# A nanobody at the strand and helices of a DUF4325 protein

A tryptophan sits in a loop just past a β-strand in our target, a DUF4325 domain-containing protein from Sphingobacteriaceae. Nearby helices carry leucines, lysines and an arginine. Our binder is a nanobody of 124 residues.

Target sequence: MDLMISQVIDGNTAIAPSKGESVHEKIKQALIDQETVILDFTGMELMTTAFLNSAIGQLYAEFSTELLRDKLKIKWISQSDAVLLKKVTDTAKIYFANPADFEGNINERING

Starting nanobody: QVQLQESGGGLVQAGGSLRLSCAASGRTSSIDNVGWFRQAPGKEREFVATVFLEDGSAVYADFVKGRFTLSRDNAKNMVYLQMNSLKPEDTAVYYCGANELDLQVINASAYDYWGQGTQVTVSS

The predicted pose of the binder on its target:
Amino acid sequence: MDLMISQVIDGNTAIAPSKGESVHEKIKQALIDQETVILDFTGMELMTTAFLNSAIGQLYAEFSTELLRDKLKIKWISQSDAVLLKKVTDTAKIYFANPADFEGNINERING
Amino acid sequence: QVQLQESGGGLVQAGGSLRLSCAASGRTSSIDNVGWFRQAPGKEREFVATVFLEDGSAVYADFVKGRFTLSRDNAKNMVYLQMNSLKPEDTAVYYCGANELDLQVINASAYDYWGQGTQVTVSS
């Protein structure tokens, strides 16, 4: 399944977590249906860690890292957006592996 | 800054095998995966396979599944691409690239670190 972020959120600016939730639900549904997802970053001009955490980071609460490595493919992401996504996915992997250990530190990693 | 160097390319007959190596040096602790791409003359770099350095798991493009095996040796900072059942259409310059994102990134333009490439030529 090809998911173009700009089409899902009907725009090229991805700031609000609520827009991220729309992307999240489409990815989640496809992964539940055992589909491979190609998440296409074409046309995105502005993305925030808040959006990316809502869209992608929260997937680590429901799916294993191994499944996401195999089934979630990233296409046409810019180097600058990849840096943001790295912060989000690194924090999410750690947080959801040991949530009690990270209660006090989650804001520093996501907001930083 | 990560430096990558490929080796192991060469000329082989169709049906043959080669093992490519990618040696990483510098700040290698910052990378999460090493990917292989290939580029035939006049074409763009094409994704081949990625190995995730944490656990050695690998993912492959559909056109190479079953023929290529990717592995890593973290103690030596080496990644190996074993290529079996080679076909003339596998002829290309093979590049290793390093990525700090712990997901498959299939566009080459997102990678910051690349080797110089190693030529693989498969004769019919």
């Amino acid at each position: 399944m090809d998911l173009m972020i700009s089409q899902v959120i009907d725009g090229n600016t991805a700031i609000a977590p609520s827009k991220g939730e729309s992307v999240h639900e489409k990815i989640k549904q496809a992964l539940i249906d055992q589909e491979t997802v190609i998440l296409d970053f074409t046309g995105m001009e502005l993305m925030t860690t808040a959006f990316l955490n809502s869209a992608i980071g929260q997937l680590y609460a429901e799916f294993s890292t191994e499944l996401l490595r195999d089934k979630l493919k990233i296409k046409w992401i810019s180097q600058s957006d990849a840096v943001l996504l790295k912060k989000v996915t690194d924090t999410a992997k750690i947080y959801f592996a040991n949530p009690a250990d990270f209660e006090g530190n989650i804001n520093e990693r996501i907001n930083g | 800054q990560v430096q990558l160097q490929e080796s192991g390319g060469g000329l082989v007959q169709a049906g043959g095998s080669l093992r490519l190596s990618c040696a990483a040096s510098g700040r290698t602790s910052s990378i999460d995966n090493v990917g292989w791409f290939r580029q035939a003359p006049g074409k763009e770099r094409e994704f081949v396979a990625t190995v995730f350095l944490e656990d050695g798991s690998a993912v492959y493009a559909d056109f190479v599944k079953g023929r290529f095996t990717l592995s890593r040796d973290n103690a030596k900072n080496m990644v190996y691409l074993q290529m079996n059942s080679l076909k003339p259409e596998d002829t290309a310059v093979y590049y290793c690239g390093a990525n700090e994102l712990d997901l498959q990134v299939i566009n080459a333009s997102a990678y910051d670190y690349w080797g110089q490439g190693t030529q693989v030529t498969v004769s019919s």

Every structure and outcome here is computed, and none has been confirmed by experiment. Numbering is sequential along each chain, with no antibody scheme applied.

At the start, the binder's CDR3 loop runs along the target's strand, pairing backbone to backbone with I74 and reaching W76. CDR2 faces the target's R69, and CDR1 lies near its K86 and D90. Each trial mutates the binder and is compared with the parent, the best design so far.

## CDR1, CDR2 and the target's strand

S30Y in CDR1, together with F52Y in CDR2, would impair predicted recognition of the target. True?

Result: True, predicted recognition is impaired. S30 has no steady contact, and Y30 only grazes the target's K86. Y52 rests against the target's R69 as F52 does, while the binder's Q104 loses its hydrogen bond to the backbone of target D70. The tyrosines seem to add little, though we cannot say which one costs.

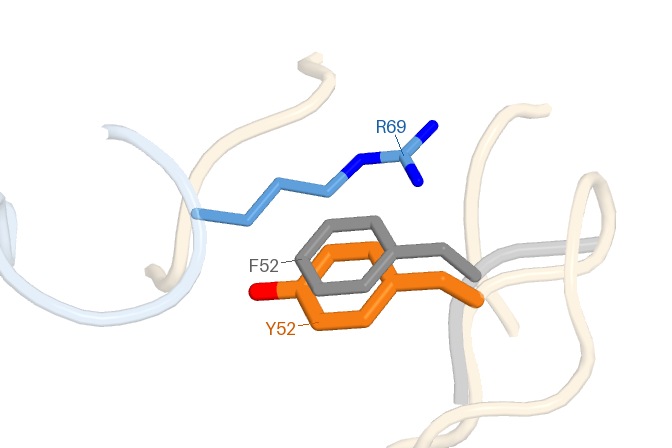
F52Y beside the target's R69, with the old side chain in gray, the new one in orange and target residues in blue. The close-ups each come from a single predicted structure, whose polar contacts are dashed; the description keeps to bonds found in a majority of the models.

Tell me whether I106L, in CDR3, leaves predicted binding better or worse than the parent's.

Result: Far better. Both residues hydrogen-bond to the target's I74 through the backbone, but isoleucine leans on target K75 and leucine on K73. Leucine branches farther from the backbone, which may fit it better against the greasy stem of that lysine. I106L is carried forward.

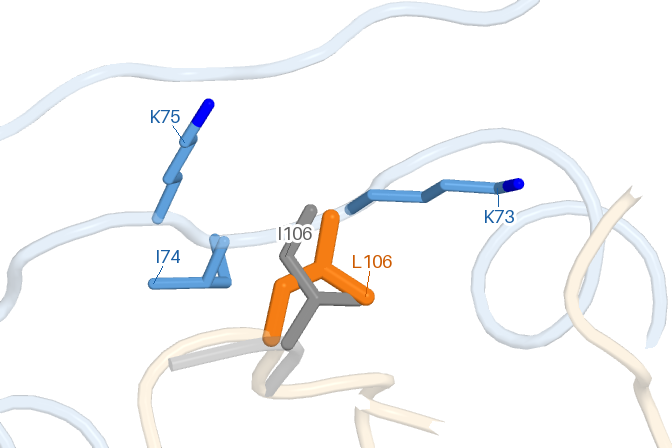
I106L with the target's K73, I74 and K75.

## CDR3 along the target's helices

Is the L101E variant expected to hold onto the target as well as before?

Result: No, it is predicted to hold on far less well. The binder's L101 nestles against target L85 and K86, whereas the variant has no reliable placement. A nearby lysine might seem to invite glutamate, but the patch probably needs leucine's hydrophobic surface.

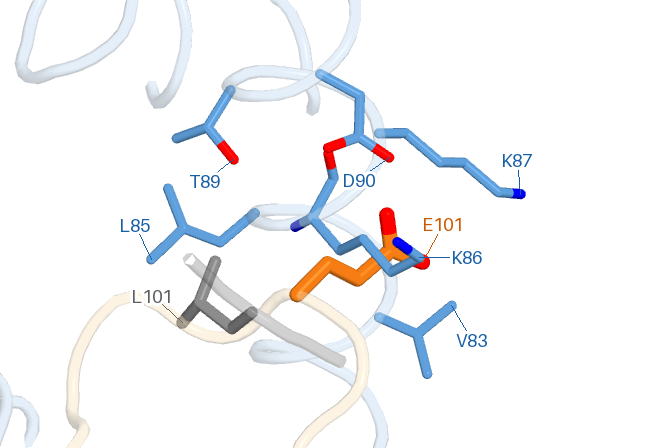
L101E overlaid on the parent's pose, near target L85, K86 and T89.

Compare the F52L, L101M, Y111E variant with the parent: which is predicted to bind more tightly?

Result: The parent, by a wide margin. In the parent, F52 lies against target R69, L101 against L85 and K86, and the backbone of Y111 hydrogen-bonds to Q79. The variant cannot be docked with confidence. Methionine keeps position 101 hydrophobic but changes its shape; with three mutations at once, that is only one suspect.

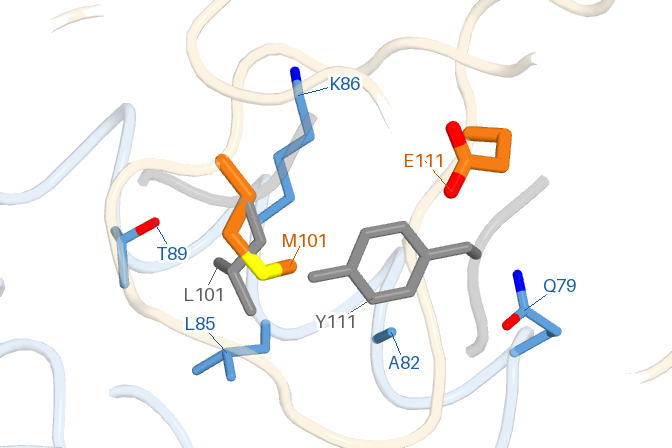
L101M and Y111E with the target's Q79, A82, L85 and K86.

For predicted binding, is A110V an upgrade or a downgrade?

Result: A downgrade. The binder's A110 just brushes target I77 and Q79, and valine presses on both. Next door, Y111 loses its backbone hydrogen bond to Q79, so the added bulk may nudge the loop out of place.

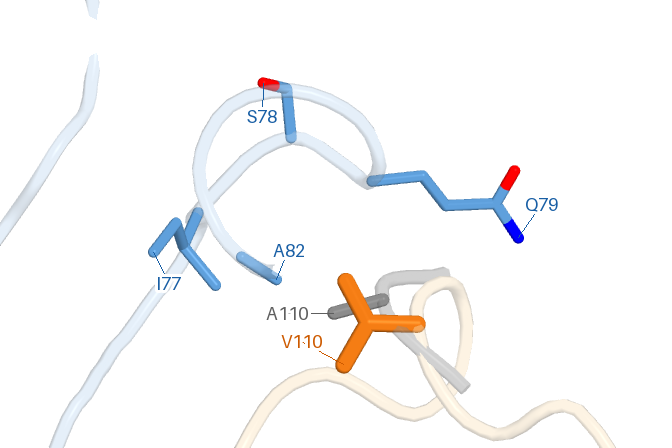
A110V with the target's I77, S78, Q79 and A82.

Could you assess whether L101G, D102T and L106G together make a better or a worse predicted binder?

Result: A much worse one, whose position on the target is uncertain. The glycines remove the leucines that meet target L85, K86 and K73, and threonine cannot reproduce D102's salt bridges to target R69 and K93. Glycine also loosens a loop, so several causes are plausible.

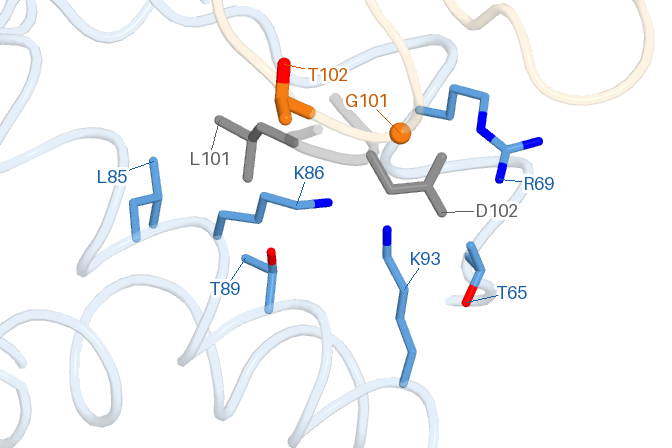
D102T and L101G with the target's R69, L85, K86 and K93.

E100F would impair predicted recognition of the target. True?

Result: True, and severely. The binder's E100 lies against target K86 and shares a backbone hydrogen bond with it. With phenylalanine, no dependable complex emerges. A rigid ring may be awkward here, but the contacts do not settle the cause.

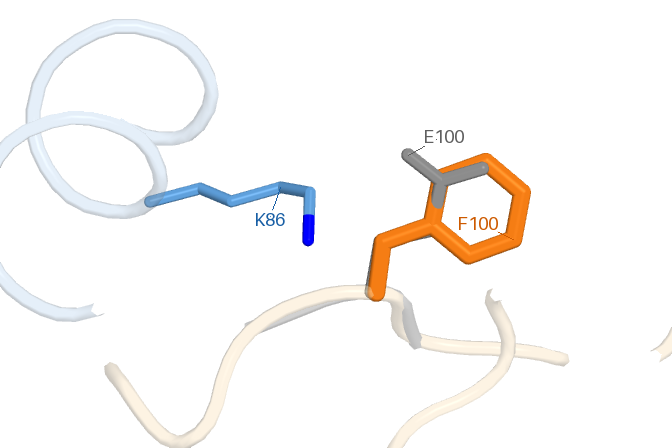
E100F overlaid on the parent's pose, beside target K86.

Tell me whether E100T, V105R and Y111L leave predicted binding better or worse.

Result: Far worse. In the parent, E100 meets target K86, V105 skims I74 and I77, and Y111 bonds to Q79. The variant's placement is unresolved. Arginine may be unwelcome beside those isoleucines on a lysine-rich face, although this trial does not isolate it.

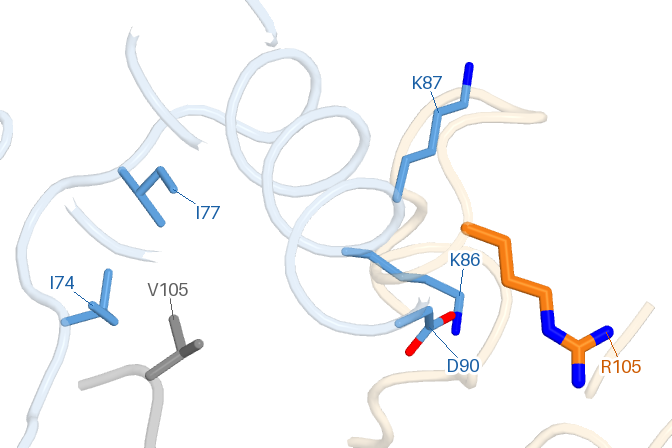
V105R overlaid on the parent's pose, with target I74, I77 and K86.

## Around the strand and the tryptophan loop

Is the Q104Y variant expected to hold onto the target as well as before?

Result: No, its predicted hold is much weaker. Tyrosine keeps the backbone pairing with target I74 and lies against R69 and K73, but gives up glutamine's hydrogen bonds to the backbone of R69 and D70. The binder's L106 also loses K73, and Y111 its bond to Q79. The large ring may disturb how the whole loop sits.

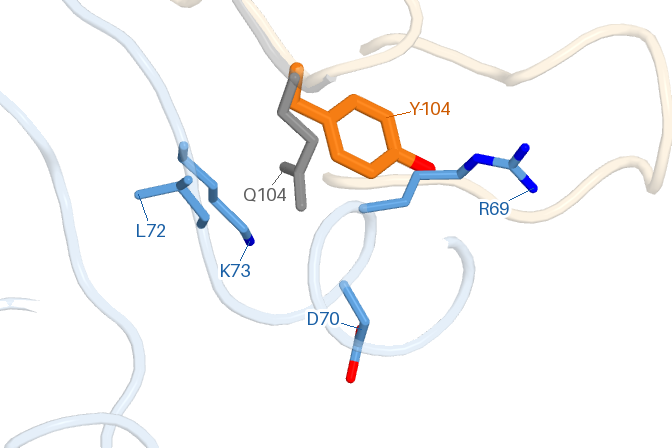
Q104Y with the target's R69, D70, L72 and K73.

Compare the S30L, D55A, L106A variant with the parent: which is predicted to bind more tightly?

Result: The parent, by far, and the variant has no trustworthy pose. S30 hardly reaches target K86, but D55 forms a salt bridge with R69 and L106 covers K73. Alanine offers neither the charge nor the reach, so either loss could matter.

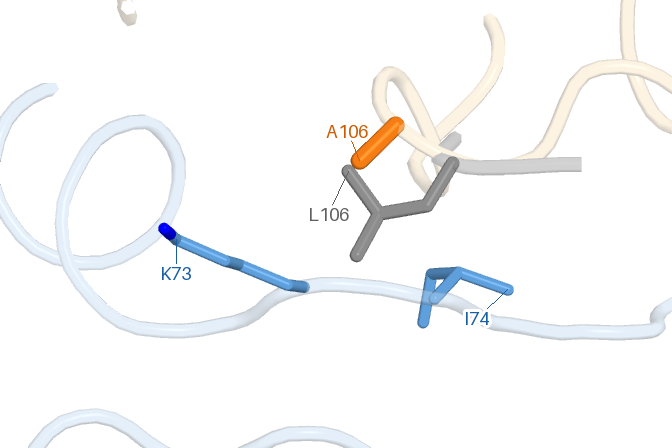
L106A overlaid on the parent's pose, with target K73 and I74.

For predicted binding, is N107F an upgrade or a downgrade?

Result: A steep downgrade. The binder's N107 rests on target W76 and hydrogen-bonds to the backbone of W76 and I77. We might hope for ring stacking from phenylalanine, but no convincing complex appears. This position likely needs a polar side chain to engage that backbone.

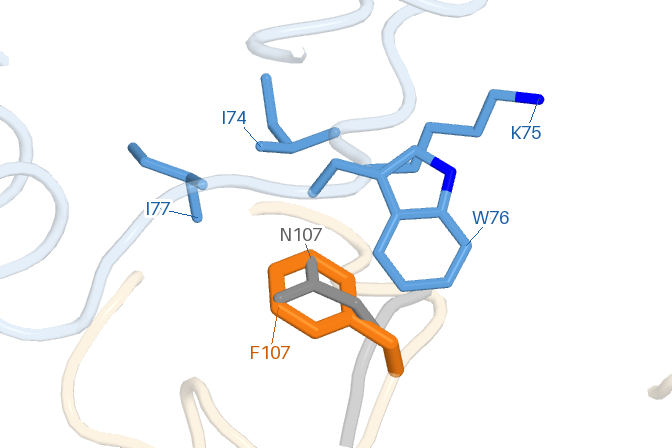
N107F with the target's I74, K75, W76 and I77.

Could you assess whether D32K, Q104P and N107D together make a better or a worse predicted binder?

Result: A better one. D32 pairs with target K86 and sits near the like charge of D90; K32 reverses this, pairing with D90. P104 gives up glutamine's side-chain hydrogen bonds, rests on target R69 and K73, and keeps the backbone link to I74. D107 retains the bond to W76's backbone, loses the one to I77 and adds contact with K75.

Elsewhere, the binder's E54 gains a salt bridge to K93 and L106 reaches I38, while E100 loses its backbone bond to K86. Proline may steady the loop and aspartate may suit the nearby lysine, but the credit cannot be divided. All three mutations are carried forward.

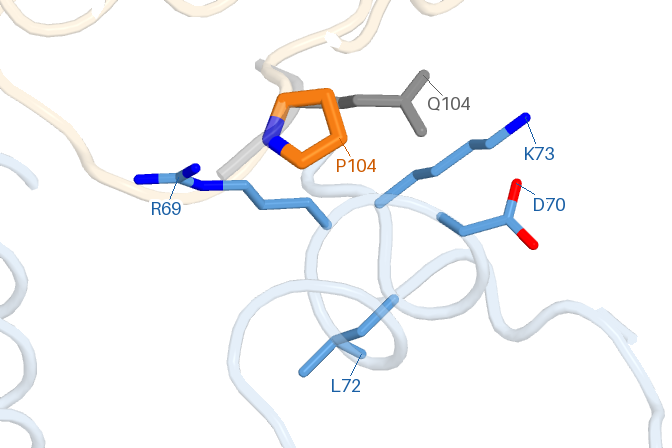
Q104P with the target's R69, D70, L72 and K73.

D55E, S57V and L103R would together impair predicted recognition of the target. True?

Result: True, greatly, and the variant's pose is in doubt. D55E keeps the charge that pairs with target R69, and S57 only grazes that arginine. L103, however, sits among target L68, L72 and I74. Putting a charge into that hydrophobic cluster is the likeliest problem, though it is not tested alone.

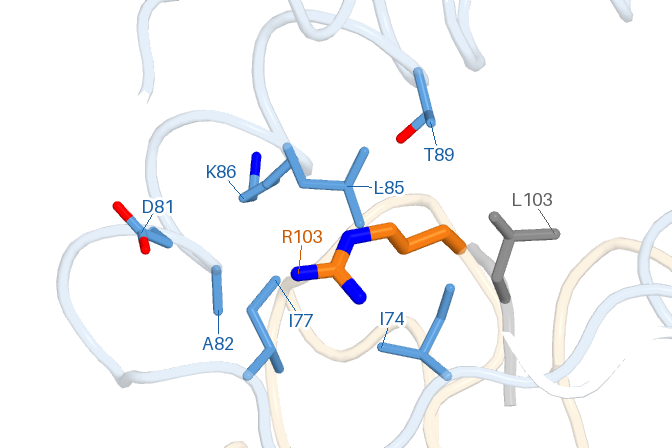
L103R overlaid on the parent's pose, with target I74, I77, A82 and L85.

## The Q79 edge and the charged rim

Tell me whether A108E with D112V leaves predicted binding better or worse.

Result: Better. Position 108 has no steady target contact before or after, and position 112 remains at the fringe of target Q79. The gains lie elsewhere: the binder's L101 now meets A82, V105 meets I74 and S109 meets W76. The effect may be indirect, through the seating of CDR3. Both mutations are carried forward.

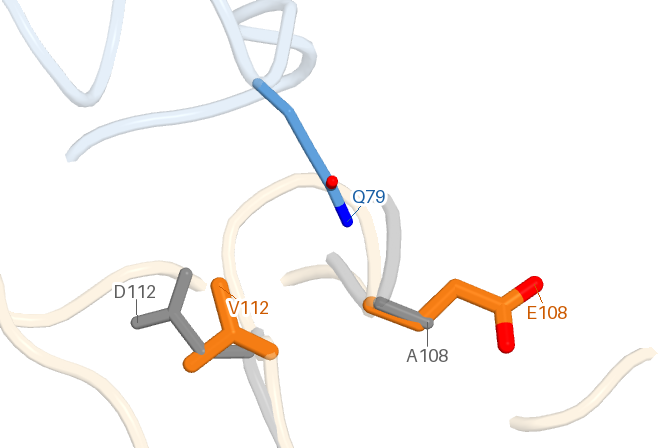
D112V and A108E with the target's Q79.

Is the Y111E variant expected to hold onto the target as well as before?

Result: Yes, about as well in the prediction. Y111 now only skims target Q79, whereas E111 makes a backbone hydrogen bond to it. The binder's D102 also gains hydrogen bonds to target Y60 and R69. These extra bonds bring no clear benefit, and the parent stays.

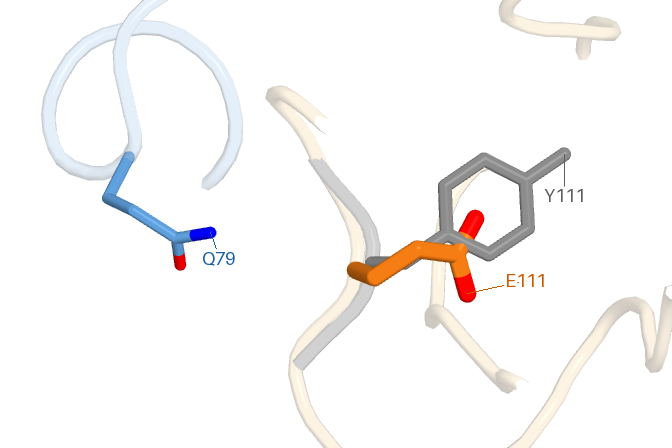
Y111E beside the target's Q79.

Compare the S30T, D107E variant with the parent: which is predicted to bind more tightly?

Result: Neither; they look equivalent. T30 is as marginal to target K86 as S30. E107 preserves the contacts with K75 and W76, including the backbone hydrogen bond, which suggests that either acid serves. The binder's L101 slips from A82 and S109 from W76 without evident cost. The parent stays.

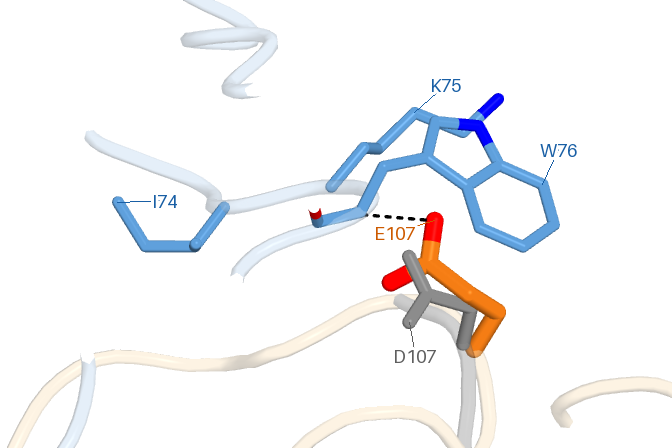
D107E with the target's I74, K75 and W76.

For predicted binding, is E100Q with D102E an upgrade or a downgrade?

Result: Neither; it is a sideways move, and the parent stays. Q100 still lies against target K86, so a charge seems dispensable there. E102 keeps the salt bridges to R69 and K93, adds a backbone bond to R69, and rests on T89 and K93. It also nears the like charge of D90, which may offset those gains.

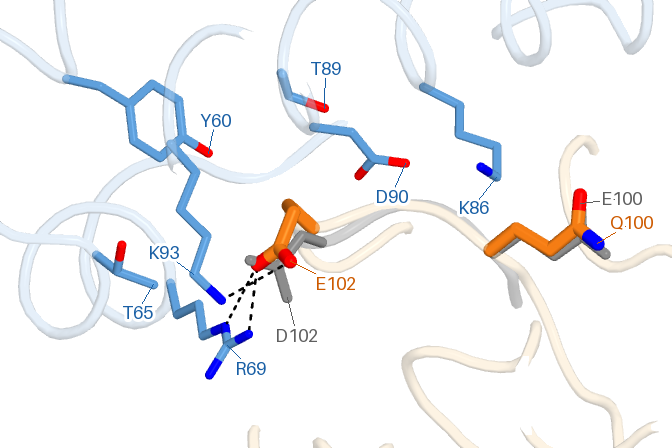
D102E and E100Q with the target's R69, K86, T89, D90 and K93.

Could you assess whether A110R makes a better or a worse predicted binder?

Result: A worse one. Alanine lightly touches target I77 and A82, while arginine presses on these and on Q79. The binder's S109 loses its hydrogen bond to I77's backbone, and K32 comes near the like charge of K93. As with valine, a larger side chain here seems to cost a neighbour its bond.

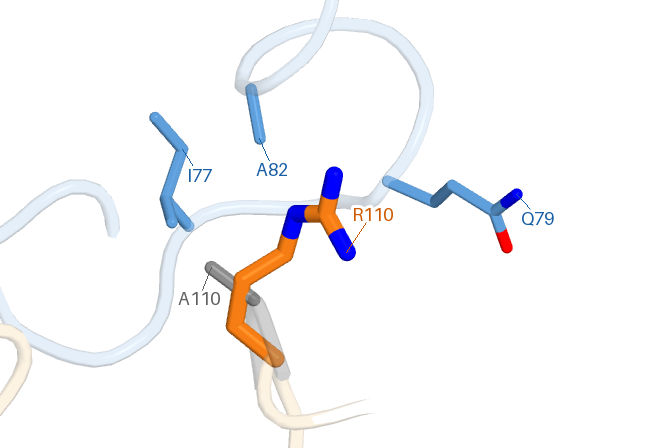
A110R with the target's I77, Q79 and A82.

F52L, E100L and P104G would together impair predicted recognition of the target. True?

Result: Not true; predicted recognition stays about steady. L52 still meets target R69, and L100 still meets K86. G104 gives up proline's contacts with R69, L72 and K73 but retains the backbone link to I74. The binder's D102 settles against R69 and Y111 bonds to Q79, while K32 moves away from K86 and D90, and E54 loses its salt bridge to R69. These changes appear to balance, and the parent stays.

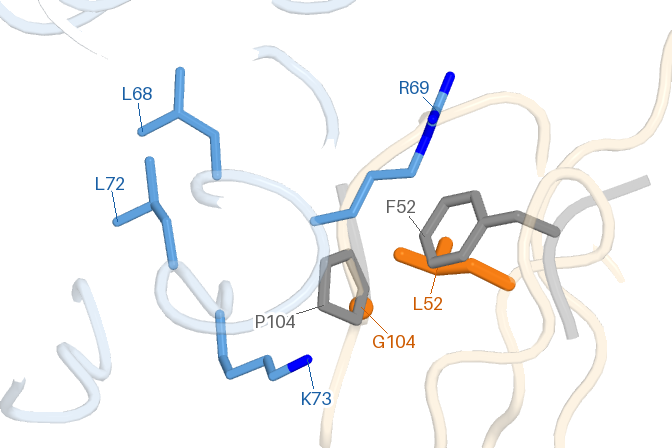
P104G and F52L with the target's L68, R69, L72 and K73.

## The whole interface

The best design carries D32K, Q104P, I106L, N107D, A108E and D112V. It is predicted to bind far better than the start, with a confidently modelled interface.

Final nanobody: QVQLQESGGGLVQAGGSLRLSCAASGRTSSIKNVGWFRQAPGKEREFVATVFLEDGSAVYADFVKGRFTLSRDNAKNMVYLQMNSLKPEDTAVYYCGANELDLPVLDESAYVYWGQGTQVTVSS

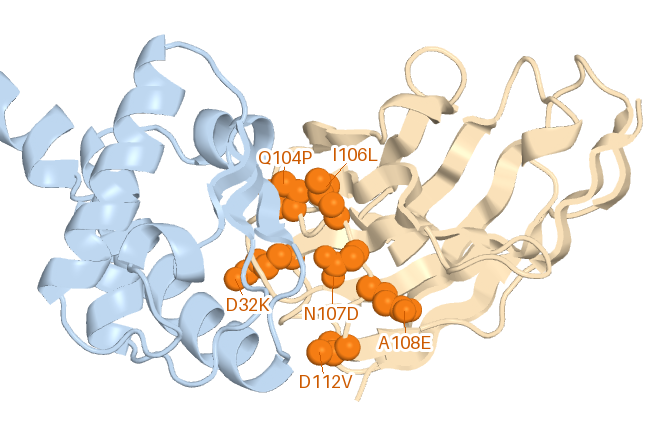
The final complex, with the target in pale blue, the binder in pale orange and side chains that differ from the start as orange spheres.

What does this target want from a binder? The predictions favor a CDR3 that pairs with the backbone of target I74 through positions 104 and 106. They favor leucine at binder position 106, against target I38, K73 and K75, and at 101, against A82, L85 and K86. L103 fills the patch formed by target L68, L72 and I74, though its importance is inferred only from a combined trial.

Around this core, the favored design has acids at binder positions 54, 55 and 102 facing target R69, with 54 and 102 also reaching K93. Position 107 does well with a polar side chain that bonds to the backbone of target W76. Position 104 accepts proline or glycine, and 100 accepts glutamine or leucine, each seen alongside other mutations.

The predictions argue against aromatic rings at binder positions 100, 104 and 107, against charge at 101 and probably 103, and against enlarging the alanine at 110.